# Nanobody substitutions against a Paenibacillus glutaredoxin domain

The target was a glutaredoxin domain-containing protein from Paenibacillus, and the sequence used may be just one domain of it. The binder was a 116-residue nanobody (VHH).

Target sequence: MKIITVYTMPNCVYCTRIKEWLMENQIKYKEVGSNEIVDTDLIDTIQGFPFTIVKEENGDEHTVLGFNIDMLQKLI

Starting nanobody: QVQLQESGGGLVQAGGSLRLSCVASGRTISDDFMVWFRQAPGKERKFVAAIMGSSTLYAESVKGRFTISRDNAKNTVHLQMNSLKPEDTAVYYCHSWDGSGQNAYWGKGTQVTVSS

Predicted starting complex, target first:
């Protein structure tokens, strides 16, 4: 089972759009706001918001930067 | 054509301050996620600070010492760097991101060198 986590910031238009897309497609996901990120190594790698981490059962992680539905569809 | 131009770098003694600026042209950045990154010699580029609207985020190593701000009238982002340490030595890059997955822009960088 894949674990999908969407990282967001306040007042972020594409953060709203990616959540709407996930809900419209009935994709279960966890949202983490920028003020809730506790992993300091993750913070060091941030390039922008939103970003989505798809974690596979085998532990592999894939990061999707921004509102990139084509890439998300390939991973989900 | 979008361009980001950083300025304000230089040589400063530990404990000193510098103020970086990033001026954007070819695109209005008021709705962008604006980020400062830094890259020390031989290291990967690392996140420093970001601003989106009035919301900010800082790397733990700079929290309390650095302040990001935006002047939308001048299409400019600033990084005020106080209490500088030798480990802050790096090339500092401005980055603009609209969240679409397709529009991301980088400046050419400005060198900050902190001597002990």
């Amino acid at each position: 089972m894949k674990i999908i986590t969407v990282y967001t910031m306040p007042n972020c238009v594409y953060c709203t759009r990616i959540k709407e897309w996930l809900m419209e497609n009935q994709i279960k996901y966890k949202e983490v706001g920028s003020n809730e990120i506790v992993d300091t190594d993750l913070i060091d790698t941030i390039q922008g918001f939103p970003f989505t981490i798809v974690k596979e059962e085998n532990g592999d992680e894939h990061t999707v930067l921004g509102f990139n539905i084509d890439m998300l569809q390939k991973l989900i | 054509q979008v361009q980001l131009q950083e300025s304000g770098g230089g040589l400063v003694q530990a404990g000193g301050s510098l103020r970086l600026s990033c001026v954007a042209s070819g695109r209005t950045i008021s709705d962008d996620f604006m980020v400062w990154f830094r890259q020390a010699p031989g290291k990967e580029r690392k996140f420093v600070a970001a601003i989106m609207g009035s919301s900010t985020l800082y790397a733990e190593s700079v929290k309390g010492r650095f302040t990001i701000s935006r002047d939308n009238a001048k299409n400019t982002v600033h990084l005020q760097m106080n209490s500088l340490k030798p480990e802050d030595t790096a090339v500092y890059y401005c980055h603009s991101w609209d969240g679409s997955g397709q529009n991301a822009y980088w400046g050419k960088g400005t060198q900050v060198t902190v001597s002990s």

The site on the target took in Met9 to Tyr14 and the nearby Arg17, Ser34, the stretch from Ile43 to Pro50, and Leu65 to Asn68. The starting nanobody met it with all three CDR loops and part of its framework. Numbering runs sequentially along each chain and follows no antibody scheme.

All structures, and all gains, losses and ties in binding, were computed rather than measured. Each design was made from, and compared with, the best one so far, called the parent.

## 1. Trp97 to Ile and Gly99 to Leu

Changing Trp97 to Ile and Gly99 to Leu, both in CDR3, probably left the binder holding the target less tightly. In the parent, Trp97 lay against the target's Gly48, Leu65 and Gly66 and hydrogen-bonded to the backbone of Phe49, while Gly99 made a backbone-to-backbone hydrogen bond with Phe67. The new design could not be placed reliably on the target. Isoleucine has no side-chain donor, and leucine may have crowded the close backbone approach, but the two effects could not be separated.

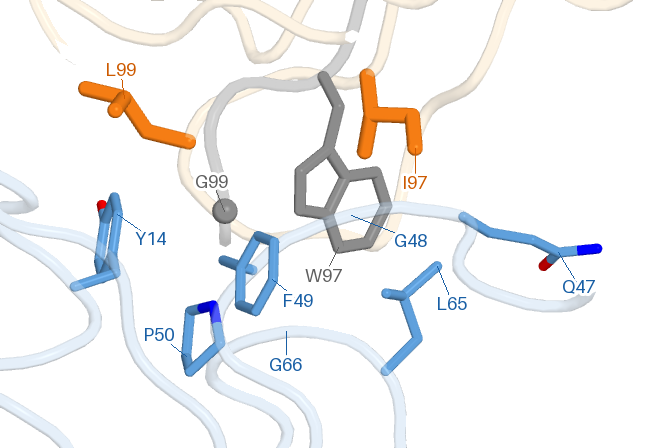
Trp97 to Ile and Gly99 to Leu near target Gly48, Phe49, Leu65 and Gly66, with old side chains in gray, new ones in orange and target residues in blue. The close-ups each come from a single predicted structure, whose polar contacts are dashed; only those that persist from model to model count as bonds in the text.

## 2. Leu57 to Ile and Ser100 to Val

Leu57 to Ile in CDR2, with Ser100 to Val in CDR3, presumably made the binder inferior to the parent. Leu57 had rested against the target's Ser34 and Phe49, and Ser100 against Tyr14. No dependable binding geometry emerged afterwards. Both new residues branch close to the backbone, which can change the fit even when size changes little, though either could have been responsible.

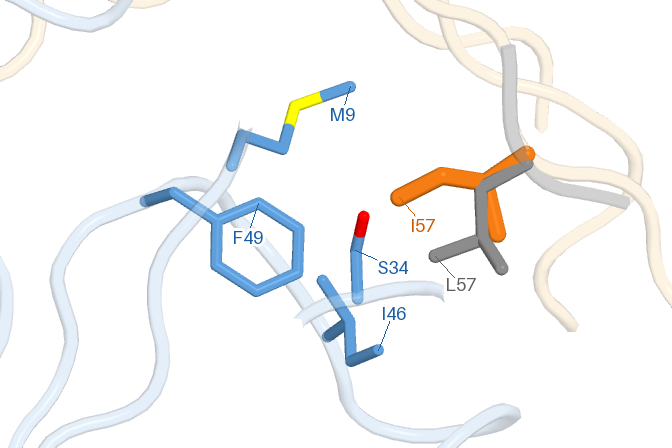
Leu57 to Ile, shown with target Met9, Ser34, Ile46 and Phe49.

## 3. Ser100 to Trp

Introducing Ser100 to Trp alone lowered the predicted affinity. Serine had touched the target's Tyr14, whereas the tryptophan design had no well-defined position on the target. The bulky double ring may have been hard to accommodate beside Tyr14. The starting nanobody remained the parent.

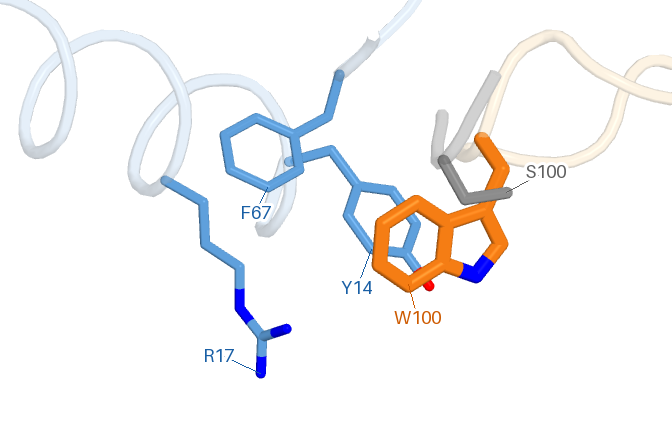
Ser100 to Trp, shown with target Tyr14, Arg17 and Phe67.

## 4. Trp97 to Ser and Ser100 to Tyr

Trp97 to Ser together with Ser100 to Tyr rendered the binder far more potent at binding in the model. Ser97 gave up the tryptophan's contacts and hydrogen-bonded to the backbone of the target's Gln47 instead. Tyr100 kept the contact with Tyr14, added one with Phe67 and formed a hydrogen bond to Arg17. Elsewhere, the binder's Phe33 reached target Ile46, Met52 traded Met9 for Tyr14, and Ser55 went from simply touching Pro10 to hydrogen-bonding with its backbone.

Tyrosine plausibly suited this spot because it offers a ring to two aromatic neighbours and a hydroxyl to an arginine. The smaller residue at 97 may also have let the nanobody settle differently. Neither substitution could be credited alone, and both were carried forward in the new parent.

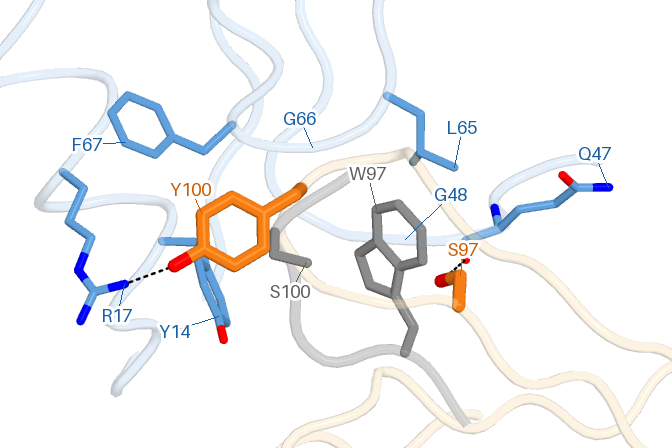
Trp97 to Ser and Ser100 to Tyr among target Tyr14, Arg17, Gln47 and Phe67.

## 5. Asp31 to Pro and Tyr100 to Trp

With Asp31 to Pro in CDR1 and Tyr100 to Trp, binding was likely to be much poorer. Asp31 had only grazed the target's Tyr14, but Tyr100 had engaged Tyr14, Phe67 and Arg17. The model found no convincing arrangement for the pair of proteins. Tryptophan lacks the tyrosine hydroxyl and had already fared poorly here in design 3, and proline may also have distorted CDR1.

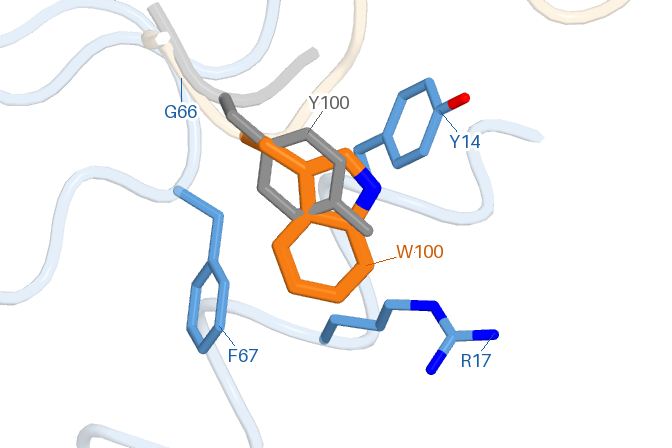
Tyr100 to Trp, shown with target Tyr14, Arg17, Gly66 and Phe67.

## 6. Met52 to Phe

Introducing Met52 to Phe in CDR2 increased the computed affinity. Both side chains sat against the target's Cys12 and Tyr14, so a change of partners did not explain the gain. A flat, rigid ring may have covered that surface more snugly than flexible methionine. This design became the parent.

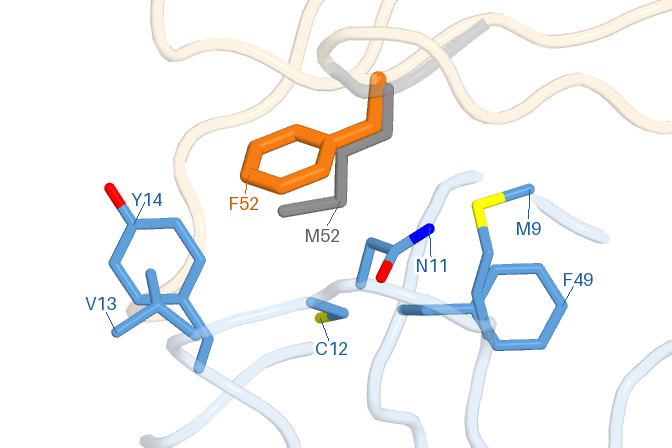
Met52 to Phe beside target Asn11, Cys12, Val13 and Tyr14.

## 7. Phe33 to Leu and Tyr100 to Ser

Phe33 to Leu in CDR1, combined with Tyr100 to Ser, probably left the binder attached far less tightly. Phe33 had nestled among the target's Met9, Cys12, Gly48 and Phe49, while Tyr100 had spanned Tyr14, Phe67 and Arg17. Without the two rings, the placement of the nanobody became uncertain. Leucine probably filled less of the hydrophobic patch and serine was too short to replace tyrosine, but their shares of the loss were unknown.

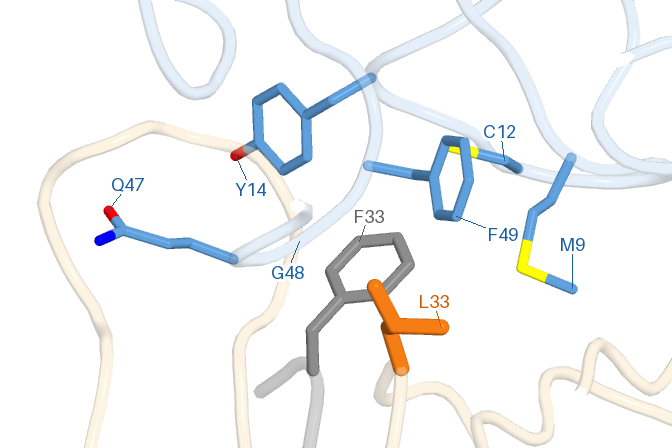
Phe33 to Leu, shown with target Met9, Cys12, Gly48 and Phe49.

## 8. Gly99 to Phe and Tyr100 to Met

Gly99 to Phe and Tyr100 to Met presumably made the binder greatly inferior to the parent. Neither the Gly99 backbone bond to target Phe67 nor the Tyr100 contacts could be followed, because no reliable complex was obtained. Methionine is hydrophobic but has no hydroxyl to offer the target's Arg17, and a ring at 99 may have obstructed the meeting of the two backbones.

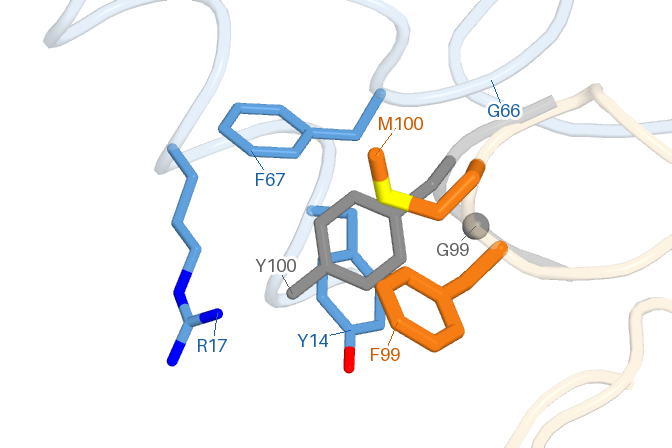
Gly99 to Phe and Tyr100 to Met near target Tyr14, Arg17, Gly66 and Phe67.

## 9. Phe33 to Tyr

Introducing Phe33 to Tyr sharply lowered the expected affinity. The ring still touched the target's Met9, Gly48 and Phe49, but exchanged Cys12 for Gln47. The binder's Val35 lost target Gln47 and its Phe37 lost Thr45 and Gln47, although its Phe47 gained a backbone hydrogen bond to Asp44.

The only chemical difference was a hydroxyl, for which no hydrogen bond to the target appeared. It may have been poorly tolerated in this largely nonpolar patch, shifting the ring and loosening the neighbouring contacts.

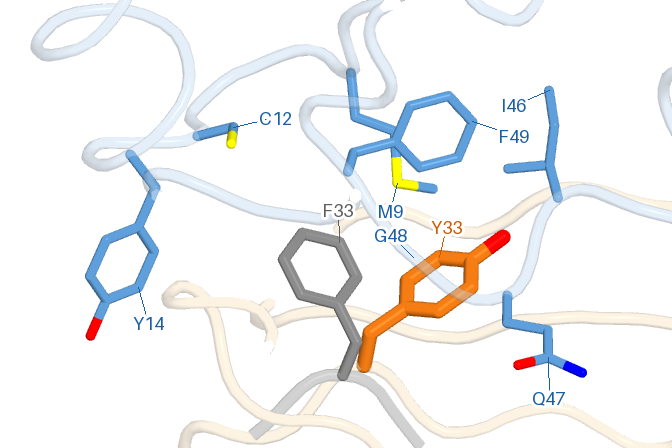
Phe33 to Tyr among target Met9, Cys12, Gln47, Gly48 and Phe49.

## 10. Gly99 to Lys and Tyr100 to Ser

If Gly99 to Lys and Tyr100 to Ser were made together, binding was likely to be far poorer. The parent used these residues to hold the target's Phe67, Tyr14 and Arg17, and the variant had no settled binding mode. Lysine added length and a positive charge in the neighbourhood of Arg17, which may have been unfavourable, but losing the tyrosine could also have accounted for the result.

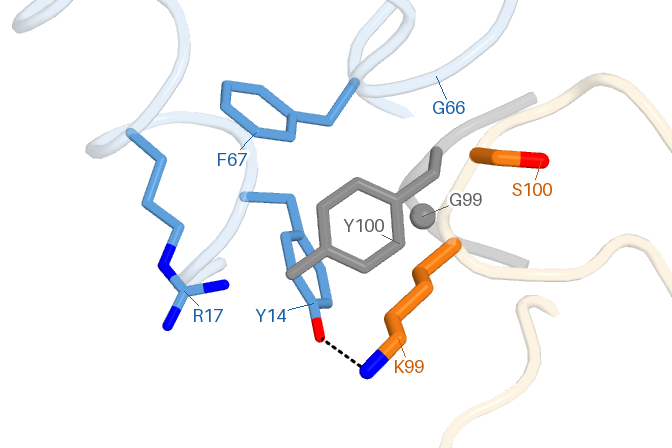
Gly99 to Lys and Tyr100 to Ser near target Tyr14, Arg17, Gly66 and Phe67.

## 11. Gly99 to Val and Tyr100 to Ser

Introducing Gly99 to Val with Tyr100 to Ser greatly decreased the predicted affinity. The parent's backbone bond to target Phe67 and its tyrosine contacts again gave way to an unresolved complex. Valine is small and neutral, so the charge in design 10 was not needed for a large loss. The shared Ser100, or the lack of glycine at 99, seemed the likelier explanation.

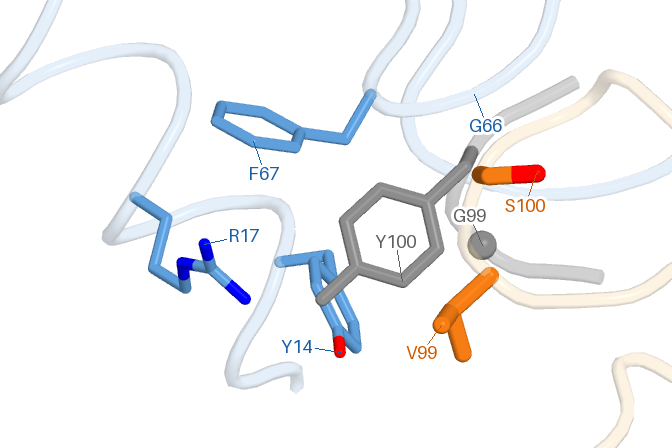
Gly99 to Val and Tyr100 to Ser near target Tyr14, Arg17, Gly66 and Phe67.

## 12. Phe52 to Tyr and Gly53 to Ser

Phe52 to Tyr and Gly53 to Ser, both in CDR2, probably left the binder gripping the target more tightly. Tyr52 kept the ring's contacts with the target's Cys12 and Tyr14. Gly53 had made no consistent contact, and Ser53 only brushed Asn11.

The clearest change was in CDR1, where the binder's Asp31 now lay against target Tyr14 and hydrogen-bonded to it. The gain may therefore have been indirect, through a small adjustment of the loops, and it could not be assigned to one substitution. Both were kept in the new parent.

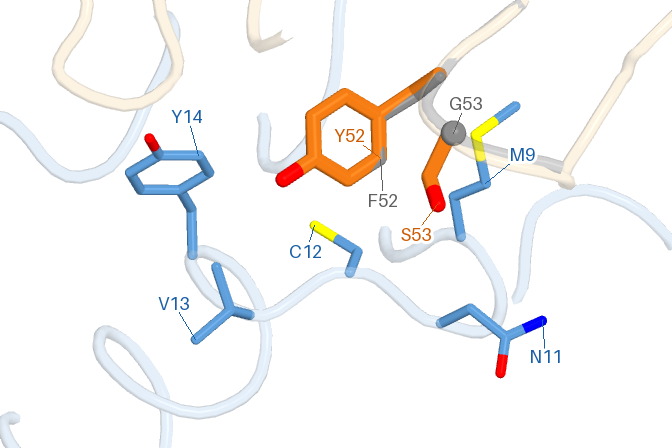
Phe52 to Tyr and Gly53 to Ser beside target Asn11, Cys12 and Tyr14.

## 13. Ser97 to Leu and Tyr100 to Ile

Ser97 to Leu and Tyr100 to Ile presumably made the binder much inferior to the parent. Leu97 lost the hydrogen bond to the target's Gln47 backbone and only skimmed Gln47, Gly48 and Leu65. Ile100 lost Tyr14 and Arg17, making just faint contact from Leu65 to Asn68. The binder's Asp31 also let go of target Tyr14, and its Phe37 of Thr45. Extra aliphatic surface apparently could not make up for well-placed hydroxyls and a ring.

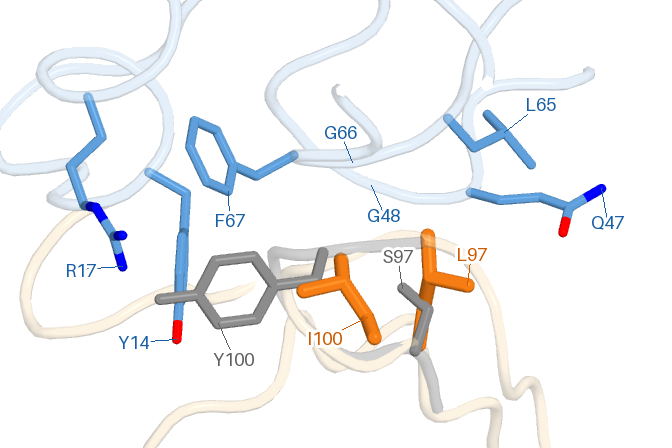
Ser97 to Leu and Tyr100 to Ile among target Tyr14, Arg17, Gln47, Leu65 and Phe67.

## 14. Asp31 to Ile

Introducing Asp31 to Ile lowered the modelled affinity by a wide margin. Aspartate had touched and hydrogen-bonded to the target's Tyr14, whereas isoleucine made no lasting contact. The binder's Val35, Phe37 and Phe47 lost target Gln47, Thr45 and Ile46, respectively, and a new salt bridge from binder Lys46 to target Asp44 did not compensate. This suggested that the polar link to Tyr14 helped seat the whole interface.

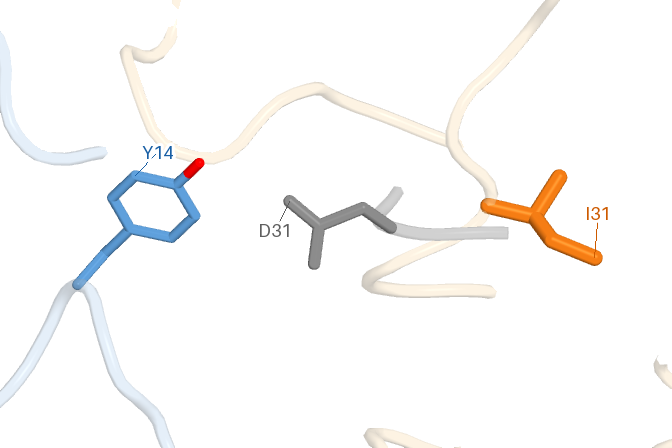
Asp31 to Ile beside target Tyr14.

## 15. Tyr52 to Arg and Ser55 to His

Tyr52 to Arg with Ser55 to His rendered the binder far less potent at binding, by prediction. Tyr52 had covered the target's Cys12 and Tyr14, while Ser55 had touched Met9 and hydrogen-bonded to the Pro10 backbone. No trustworthy docked structure resulted. Arginine brought charge to a surface that had accepted neutral residues, and histidine may have been too large for the serine's place. Either could have caused the loss.

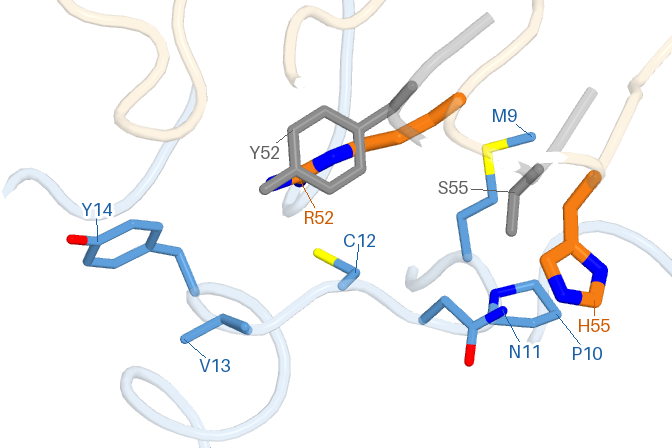
Tyr52 to Arg and Ser55 to His near target Met9, Pro10, Cys12 and Tyr14.

## 16. Ser55 to Lys

With Ser55 to Lys alone, binding was likely to be much poorer. Serine had fitted against the target's Met9 and the Pro10 backbone, and with lysine the nanobody could not be positioned with any certainty. A short hydroxyl side chain probably suited this close approach better than a long charged one, which was also consistent with the histidine result.

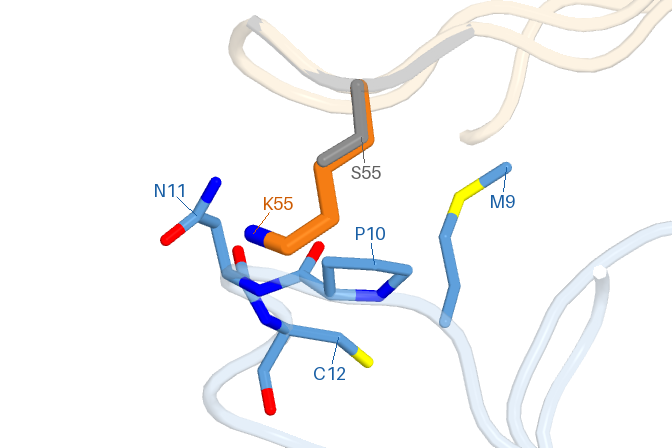
Ser55 to Lys, laid onto the earlier design's pose, with target Met9, Pro10, Asn11 and Cys12.

## 17. Phe33 to Pro and Gly99 to Arg

Introducing Phe33 to Pro and Gly99 to Arg greatly decreased the computed affinity. In this parent, Phe33 leaned on the target's Gly48 and Phe49, and Gly99 still bonded to the Phe67 backbone. The variant's interface was left undefined. Proline removed the aromatic ring and constrained CDR1, while arginine added bulk and charge to CDR3, so both were plausible causes.

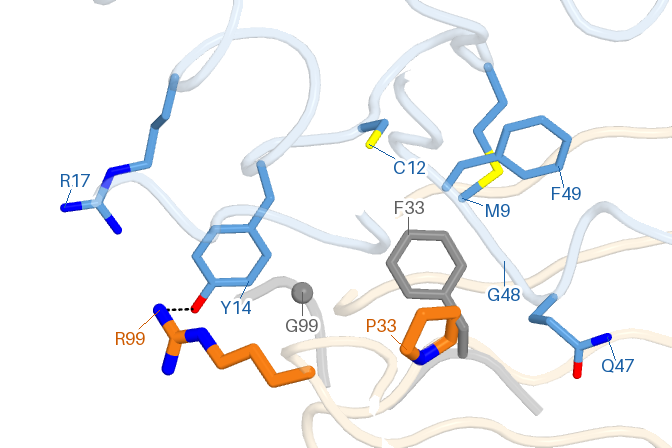
Phe33 to Pro and Gly99 to Arg near target Tyr14, Arg17, Gly48 and Phe49.

## 18. Tyr52 to Glu

Tyr52 to Glu probably left the binder holding on far less tightly. Where tyrosine had lain against the target's Cys12 and Tyr14, glutamate made only glancing contact with Met9, Cys12 and Phe49. The binder's Asp31 lost its hold on target Tyr14, and a salt bridge between binder Lys46 and target Asp44 again appeared without rescuing the design. A carboxylate was presumably a poor match for this nonpolar surface.

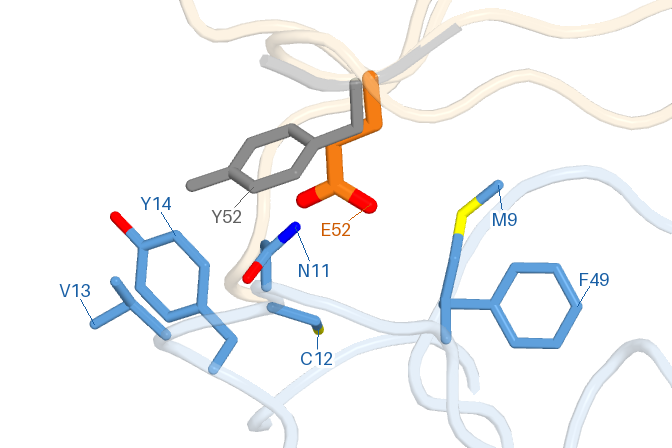
Tyr52 to Glu among target Met9, Cys12, Tyr14 and Phe49.

## The best design

Design 12 was the best overall and was predicted to bind far better than the starting nanobody, with a confidently modelled interface. Relative to the start, it carried Met52 to Tyr, Gly53 to Ser, Trp97 to Ser and Ser100 to Tyr.

Final sequence: QVQLQESGGGLVQAGGSLRLSCVASGRTISDDFMVWFRQAPGKERKFVAAIYSSSTLYAESVKGRFTISRDNAKNTVHLQMNSLKPEDTAVYYCHSSDGYGQNAYWGKGTQVTVSS

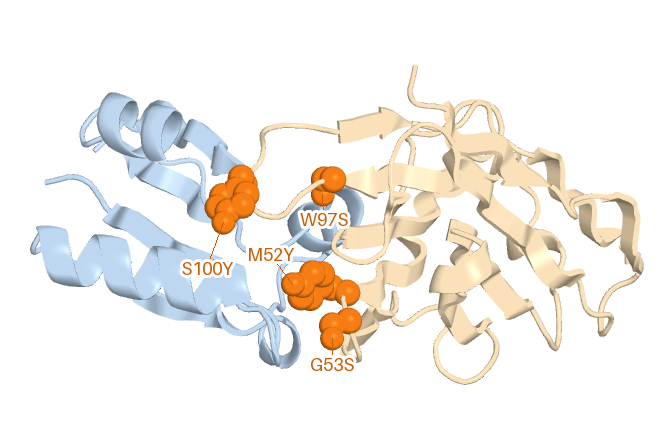
The whole final complex, with the target in pale blue, the binder in pale orange and side chains that differ from the start as orange spheres.

## What the target wanted from a binder

The predictions favoured surrounding the target's Tyr14 with three binder residues: a hydrogen-bonding aspartate at 31, a neutral aromatic ring at 52 and tyrosine at 100, which also reached Phe67 and Arg17. They favoured phenylalanine at 33, against Gly48 and Phe49, where even an added hydroxyl was costly.

Small residues were preferred where the binder met the target's backbone: Ser55 at Pro10, Ser97 at Gln47 and Gly99 at Phe67. Positions 97 and 99 were only ever changed alongside another residue, so the evidence there was less direct. The binder's Val35, Phe37, Lys46, Phe47 and His95 supported the interface along target Ile43 to Gln47 but were never varied, and Leu57 contacted Ser34 and Phe49.

The predictions argued against charge at 52, larger side chains at 55 and 99, a hydrophobic replacement at 31, and tryptophan or aliphatic residues at 100. A salt bridge to the target's Asp44 did not offset lost contacts around Tyr14.